# Mutating a nanobody against an MPN domain-containing protein

A tyrosine sits on a helix of the MPN domain-containing protein from Chloroflexota, with a leucine one turn before it and glutamates one turn after. This protein is our target, and the binder is a nanobody (VHH). All structures and binding outcomes here are computed predictions, not measurements.

Target sequence: MLIISKKTAEEIIKHARDDIPNECCGILAGTENLVRGHWRVSNAEASPYRYRMDPKEFLNVNYVVEENNWEILAFYHSHTKTEAYPSDTDVRLARLVDWPGAYYLLVSLMSPESPVIRGFCITDNGVDEITIEIR

Starting nanobody: QVQLQESGGGLVQAGGSLRLSCAASGYAVSDLAVGWYRQAPGKEREFVAAILRRGTKFYADSVKGRFTISRDNAKNTVYLQMNSLKPEDTAVYYCAARRRGDGGTLYWGQGTQVTVSS

Predicted complex (target, then binder):
């Protein structure tokens, strides 16, 4: 389970919309299951179909996370034309990143008037959806 | 106060290897985030690699697969193993450290020259 504020959920959706036609990506961090900070990260692929976080920006987020004694709780990215479910490519990339304890959030703009956020645990054993609680 | 001393630079032929060392004093390296940066003539200083306090490692795309960052807590030293060196890797290499609670301040070493001949 991951707990995010209403403001954070709105910012993730705004980020996804701002970056159309490209996929956006970003990072959520905090303590235990509670998100306390979020960051937009540049998509180094600049693509409507793929994402890759800019390595320098990712490193800089980690400096802030360490400064606050937080953990990275989730990575997020958007799908501009498909549902909020990880693609085969997303699963392979998640397994390569192999960030213990992090969830993967998908923001779908397939229905632009009704954006969808879903969260997943991605392991070698598969993809399991998690509960996202918006407070 | 964190003090850093780089060593291990030099002249090497393309395809060769070097290992840079960043010896820290004044603070335990296990409590630092340490990075390597480089600056070629006429270019801005660029990120190369970093190791965080928790051991997580980061690499610039240009060096991933060729360079390896590591840390030896007993020697209070961070290493950059540079393999398959290219002329484009020619630069002054700097290590930099930051500690928690320092507002993001970077403590820089003096730099060590790496020259890769073709």

Residues are numbered sequentially along each chain, not by an antibody scheme, which makes that tyrosine target Y63. Each variant is made from the working design, the best one so far, and compared with it. The starting nanobody cannot be placed reliably on the target, so its contacts are unknown.

Variant 1. G101A adds a methyl group to a glycine in the binder's CDR3 loop. The variant scores below the working design and is dropped. Its placement is also uncertain, though one possibility is that the loop needs a backbone shape that glycine adopts more easily.

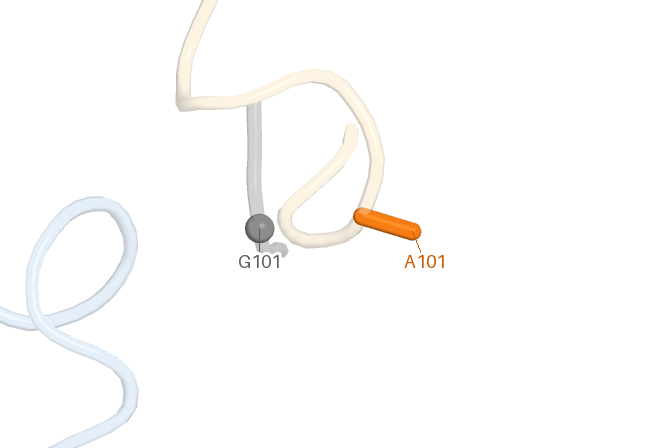
G101A, with the old binder laid onto the new pose, the old residue gray and the new one orange; target residues, blue in close-ups, are too distant to appear. The close-ups each come from a single predicted structure, whose polar contacts are dashed; the text counts only contacts that most of the models share.

Variant 2. F58N replaces a phenylalanine in the binder's CDR2, whose partners are unknown, with a small polar amide. The predicted effect is negative. No dependable pose emerges, but the loss of a broad nonpolar surface is a plausible cause.

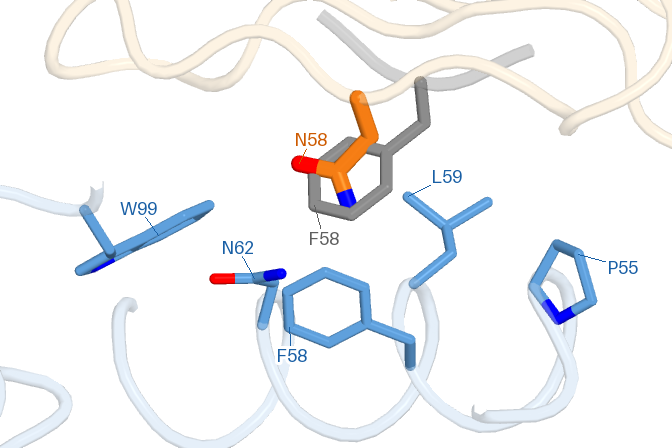
Binder mutation F58N with target P55, F58, L59, N62 and W99.

Variant 3. F58Y adds a hydroxyl to the same binder ring, while Y59L turns the neighbouring tyrosine into leucine. The modelled interaction gets weaker. The complex remains ill defined, and this pair alone cannot tell us which mutation is responsible.

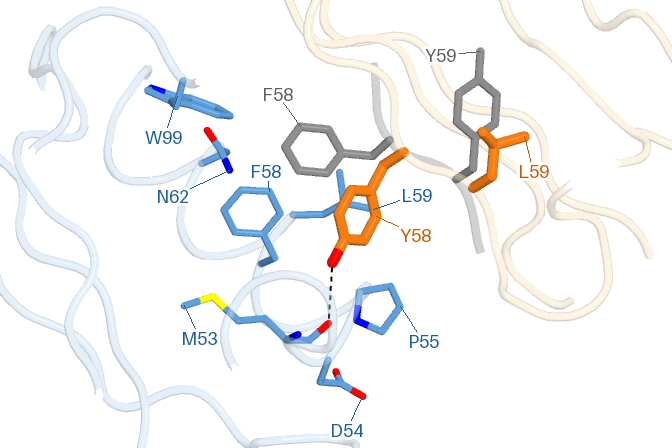
F58Y and Y59L beside target residues including P55, F58, L59 and W99.

Variant 4. Y59L now appears alone, exchanging an aromatic CDR2 side chain for a branched aliphatic one. It scores about level with the working design and is not kept. There are no trustworthy contacts to inspect, but the result points toward F58Y as the cost in the preceding pair.

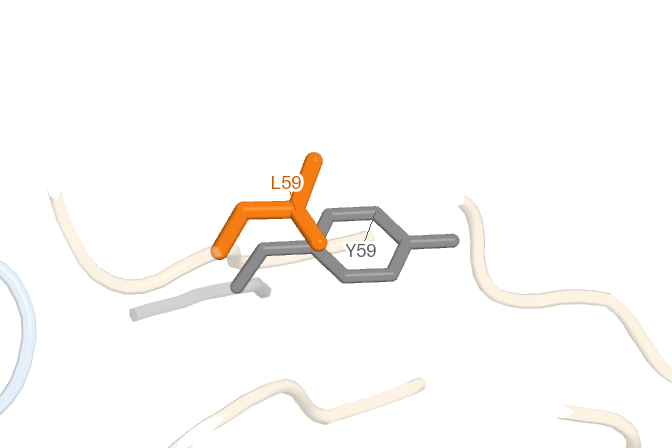
Y59L, with no target residue near enough to draw.

Variant 5. R53Q and R54L replace adjacent CDR2 arginines with a neutral amide and a hydrocarbon side chain. Together they have a negative predicted effect. Losing positive charge could matter against a glutamate-rich surface, although the pose is unresolved and neither mutation can be blamed individually.

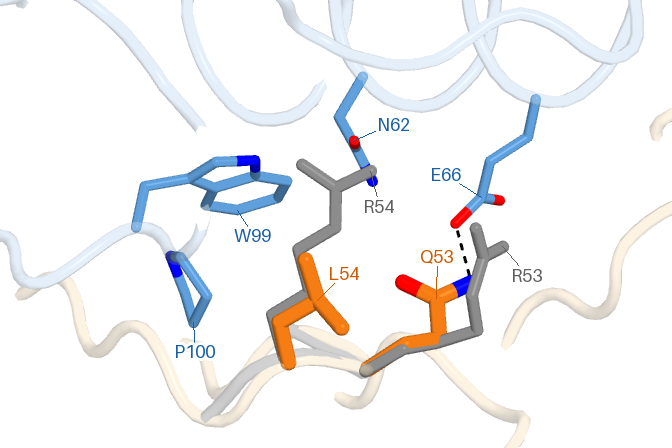
R53Q and R54L, with the old binder laid onto the new pose, near target N62, E66, W99 and P100.

Variant 6. R100T puts a short, uncharged threonine in place of a CDR3 arginine. The modelled interaction is essentially unchanged, so the arginine stays. Placement is still uncertain, and this charge seems to matter little at this stage.

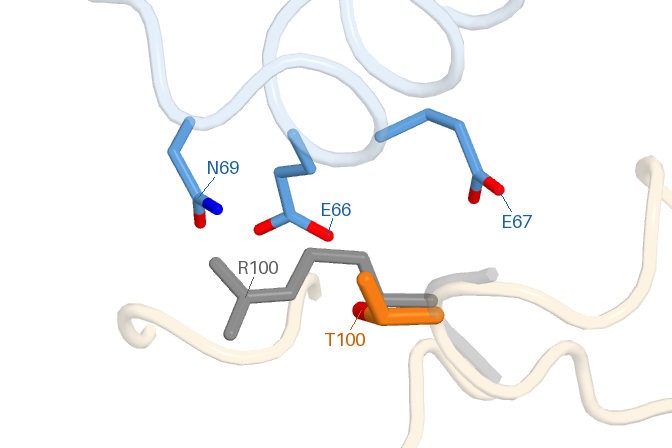
R100T with target E66, E67 and N69.

Variant 7. F58T trades the binder's CDR2 phenyl ring for a small, branched side chain bearing a hydroxyl. It scores below the working design. Its contacts cannot be assigned, but like asparagine, threonine may offer too little nonpolar surface.

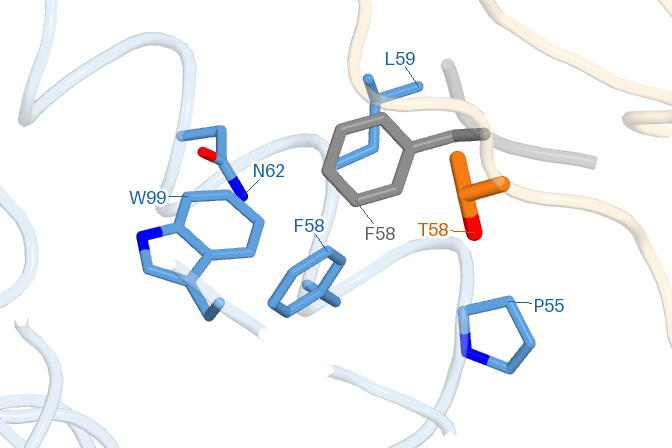
Binder mutation F58T among target P55, F58, L59, N62 and W99.

Variant 8. R98N shortens another CDR3 arginine and removes its charge. The predicted effect is negative. Reach or charge may be useful here, though without a settled pose we cannot say which.

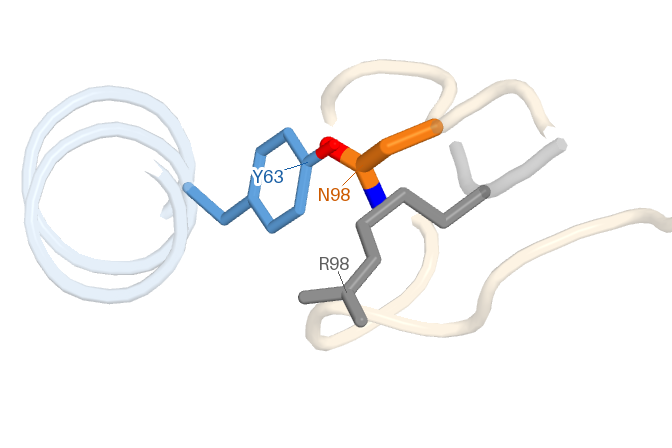
R98N beside target Y63.

Variant 9. R99K keeps a positive charge in CDR3 but swaps the guanidinium group for an amine. The predicted effect is neutral, and the mutation is not carried forward. The new lysine only grazes target E67, which fits a conservative exchange that adds little.

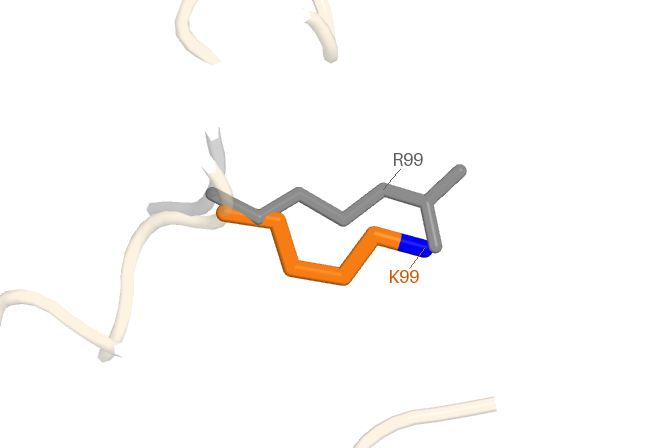
R99K, with no target residue within drawing range.

Variant 10. D102G removes an acidic side chain from CDR3 and allows the backbone more freedom. The variant scores about the same as the working design, which is retained. Shedding this negative charge is not enough to give the nanobody a definite position.

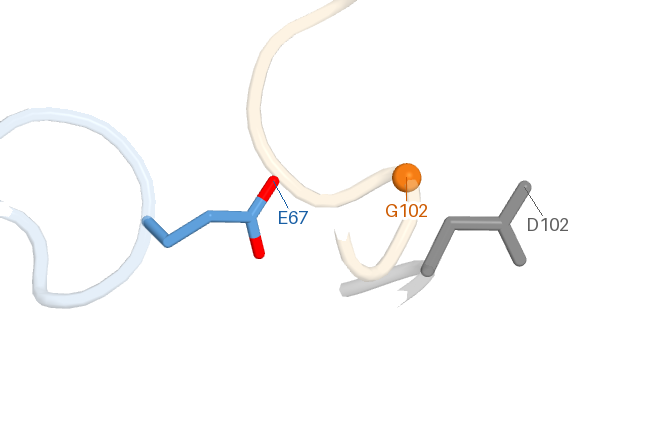
D102G with target E67.

Variant 11. F58W enlarges the binder's CDR2 ring to an indole, and R98N accompanies it in CDR3. The modelled interaction weakens, and the pose stays doubtful. Since R98N is unfavourable alone, we learn only that tryptophan does not rescue it.

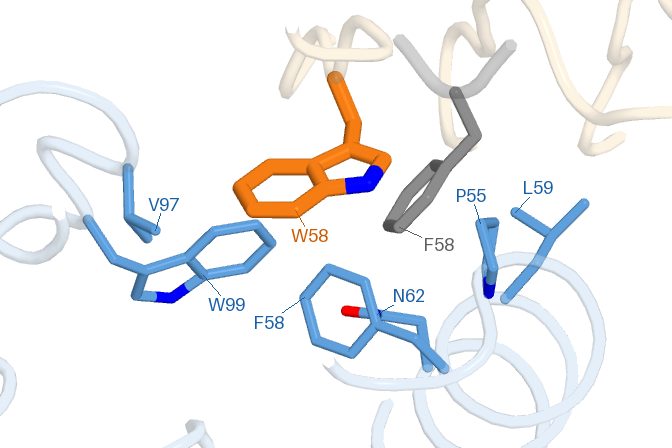
Binder mutation F58W with target P55, F58, L59, N62, V97 and W99.

Variant 12. F58Y, this time alone, adds just a hydroxyl to the binder's phenylalanine. It scores below the working design, again without reliable contacts. Asparagine, threonine and tyrosine all introduce polarity, so a reasonable inference is that this position prefers a wholly nonpolar ring.

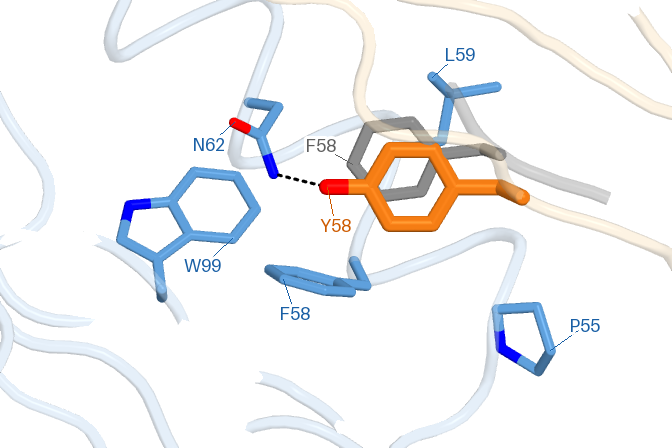
Binder mutation F58Y facing target P55, F58, L59, N62 and W99.

Variant 13. A33Q extends a CDR1 alanine, whose contacts are unknown, into a glutamine. The variant scores above the starting nanobody and becomes the working design. Binder Q33 lightly brushes target L59, N62 and Y63. Such faint contacts do not fully explain the gain, but the longer side chain may help locate the nanobody against the helix.

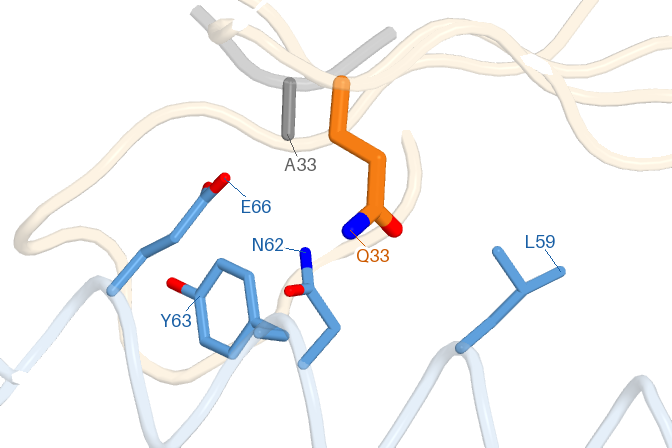
A33Q with target L59, N62, Y63 and E66.

Variant 14. T56N changes a CDR2 threonine that rests against target W99, and R99P changes a CDR3 arginine whose backbone hydrogen-bonds to target Y63. The predicted effect is large and positive, and both mutations join A33Q in the working design. The new residues keep those same contacts, and the differences appear elsewhere. Binder R53 gains a salt bridge with target E67 and hydrogen bonds with target E66, involving the backbone of each residue. Meanwhile, binder R100 loses its hydrogen bonds to target N69 and the E66 backbone. Proline may stiffen CDR3 in a shape that lets CDR2 engage the glutamates, but the credit cannot be divided between the mutations.

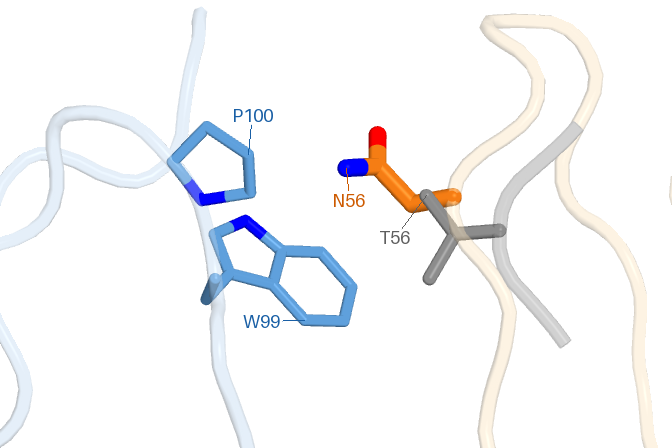
T56N beside target W99 and P100.

Variant 15. A50L enlarges a CDR2 alanine that lies against target L59. The modelled interaction gets much weaker, so alanine stays. The leucine still touches L59, and binder L52 gains contact with target E66. However, binder Q33 loses a hydrogen bond to the target L59 backbone, and binder F47 and F58 both leave target P55. The extra bulk probably acts as a wedge where the surfaces already fit closely.

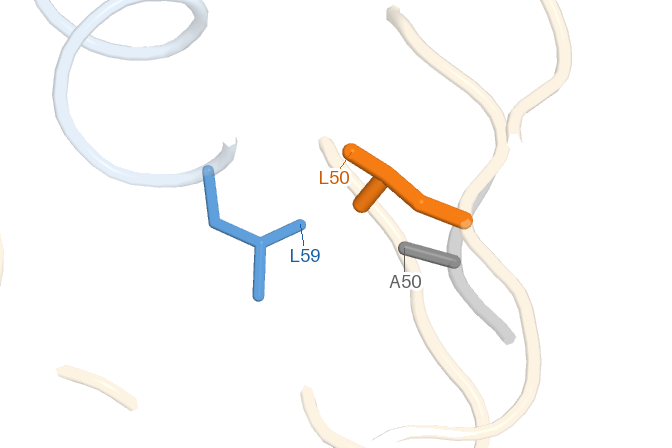
A50L against target L59.

Variant 16. P99V replaces the CDR3 proline, whose backbone hydrogen-bonds to target Y63, with a nonpolar residue of similar size. The variant scores far below the working design and is discarded. Valine keeps the hydrogen bond, and binder D61 gains contact with target R52, so the contacts do not explain the drop. A likely factor is the backbone restraint of proline's ring, which valine, arginine and lysine all lack.

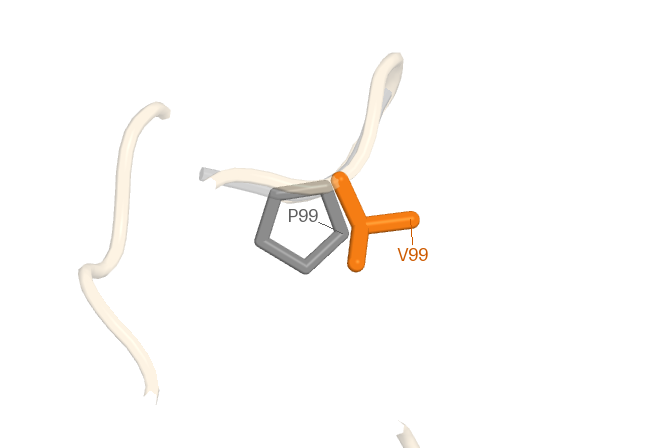
P99V, with no target residue close enough to show.

Variant 17. L52A trims a CDR2 leucine that sits against target N62 and W99. The predicted effect is positive, and the mutation is kept. Alanine makes only glancing contact with target N62 and E66, but binder Q33 now settles against target Y63. Binder F58 leaves target P55 for L59 and N62, while the backbone of binder D102 gives up a hydrogen bond to target Y63. Removing bulk seems to let neighbouring side chains fit the helix more closely.

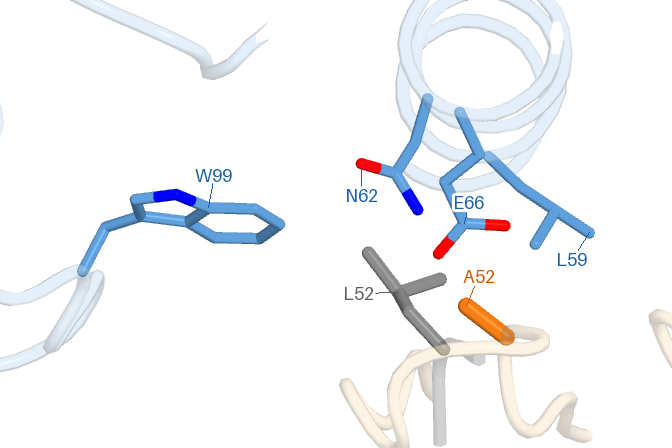
L52A with target L59, N62, E66 and W99.

The best design overall carries A33Q, L52A, T56N and R99P. It scores far above the starting nanobody, and its interface is predicted with confidence.

Final nanobody: QVQLQESGGGLVQAGGSLRLSCAASGYAVSDLQVGWYRQAPGKEREFVAAIARRGNKFYADSVKGRFTISRDNAKNTVYLQMNSLKPEDTAVYYCAARPRGDGGTLYWGQGTQVTVSS

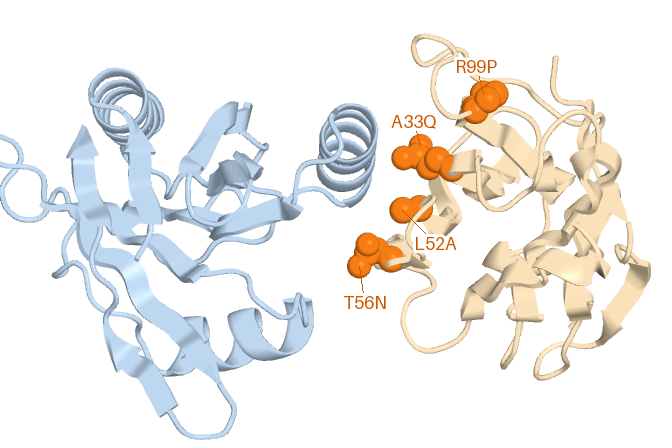
The whole final complex, with the target pale blue, the binder pale orange and the side chains changed by A33Q, L52A, T56N and R99P as orange spheres.

The predictions favor a binder that covers the target's nonpolar patch without crowding it. Binder F58 lies against target F58, L59, N62 and W99, and phenylalanine does better there than any single replacement tried. Around it, binder F47 meets target K56 and L59, and binder N56 meets target W99. Alanine is preferred to leucine at binder positions 50 and 52. Position 33 benefits from the reach of glutamine, which touches target Y63 and hydrogen-bonds to the target L59 backbone.

Around target Y63, loop shape appears to matter. The backbones of binder P99 and G104 hydrogen-bond to this tyrosine, while binder R98 lies against it and hydrogen-bonds to target N60. The backbone of binder G101 bonds to target E67. The favored CDR3 has a long arginine at 98, a rigid proline at 99 and a glycine at 101.

Toward the acidic end of the site, the models favor keeping binder R53 and R54, which were tested only as a pair. Both hydrogen-bond with target E66, and R54 also bonds to the target W70 backbone and forms a salt bridge with target E71. Binder D61 pairs with target R52, though no mutation tests its contribution. The changes to avoid, on these predictions, are polar groups at binder position 58, bulk at 50 or 52, removal of the CDR2 arginine pair, shortening of R98, and loss of the proline at 99 or the glycine at 101.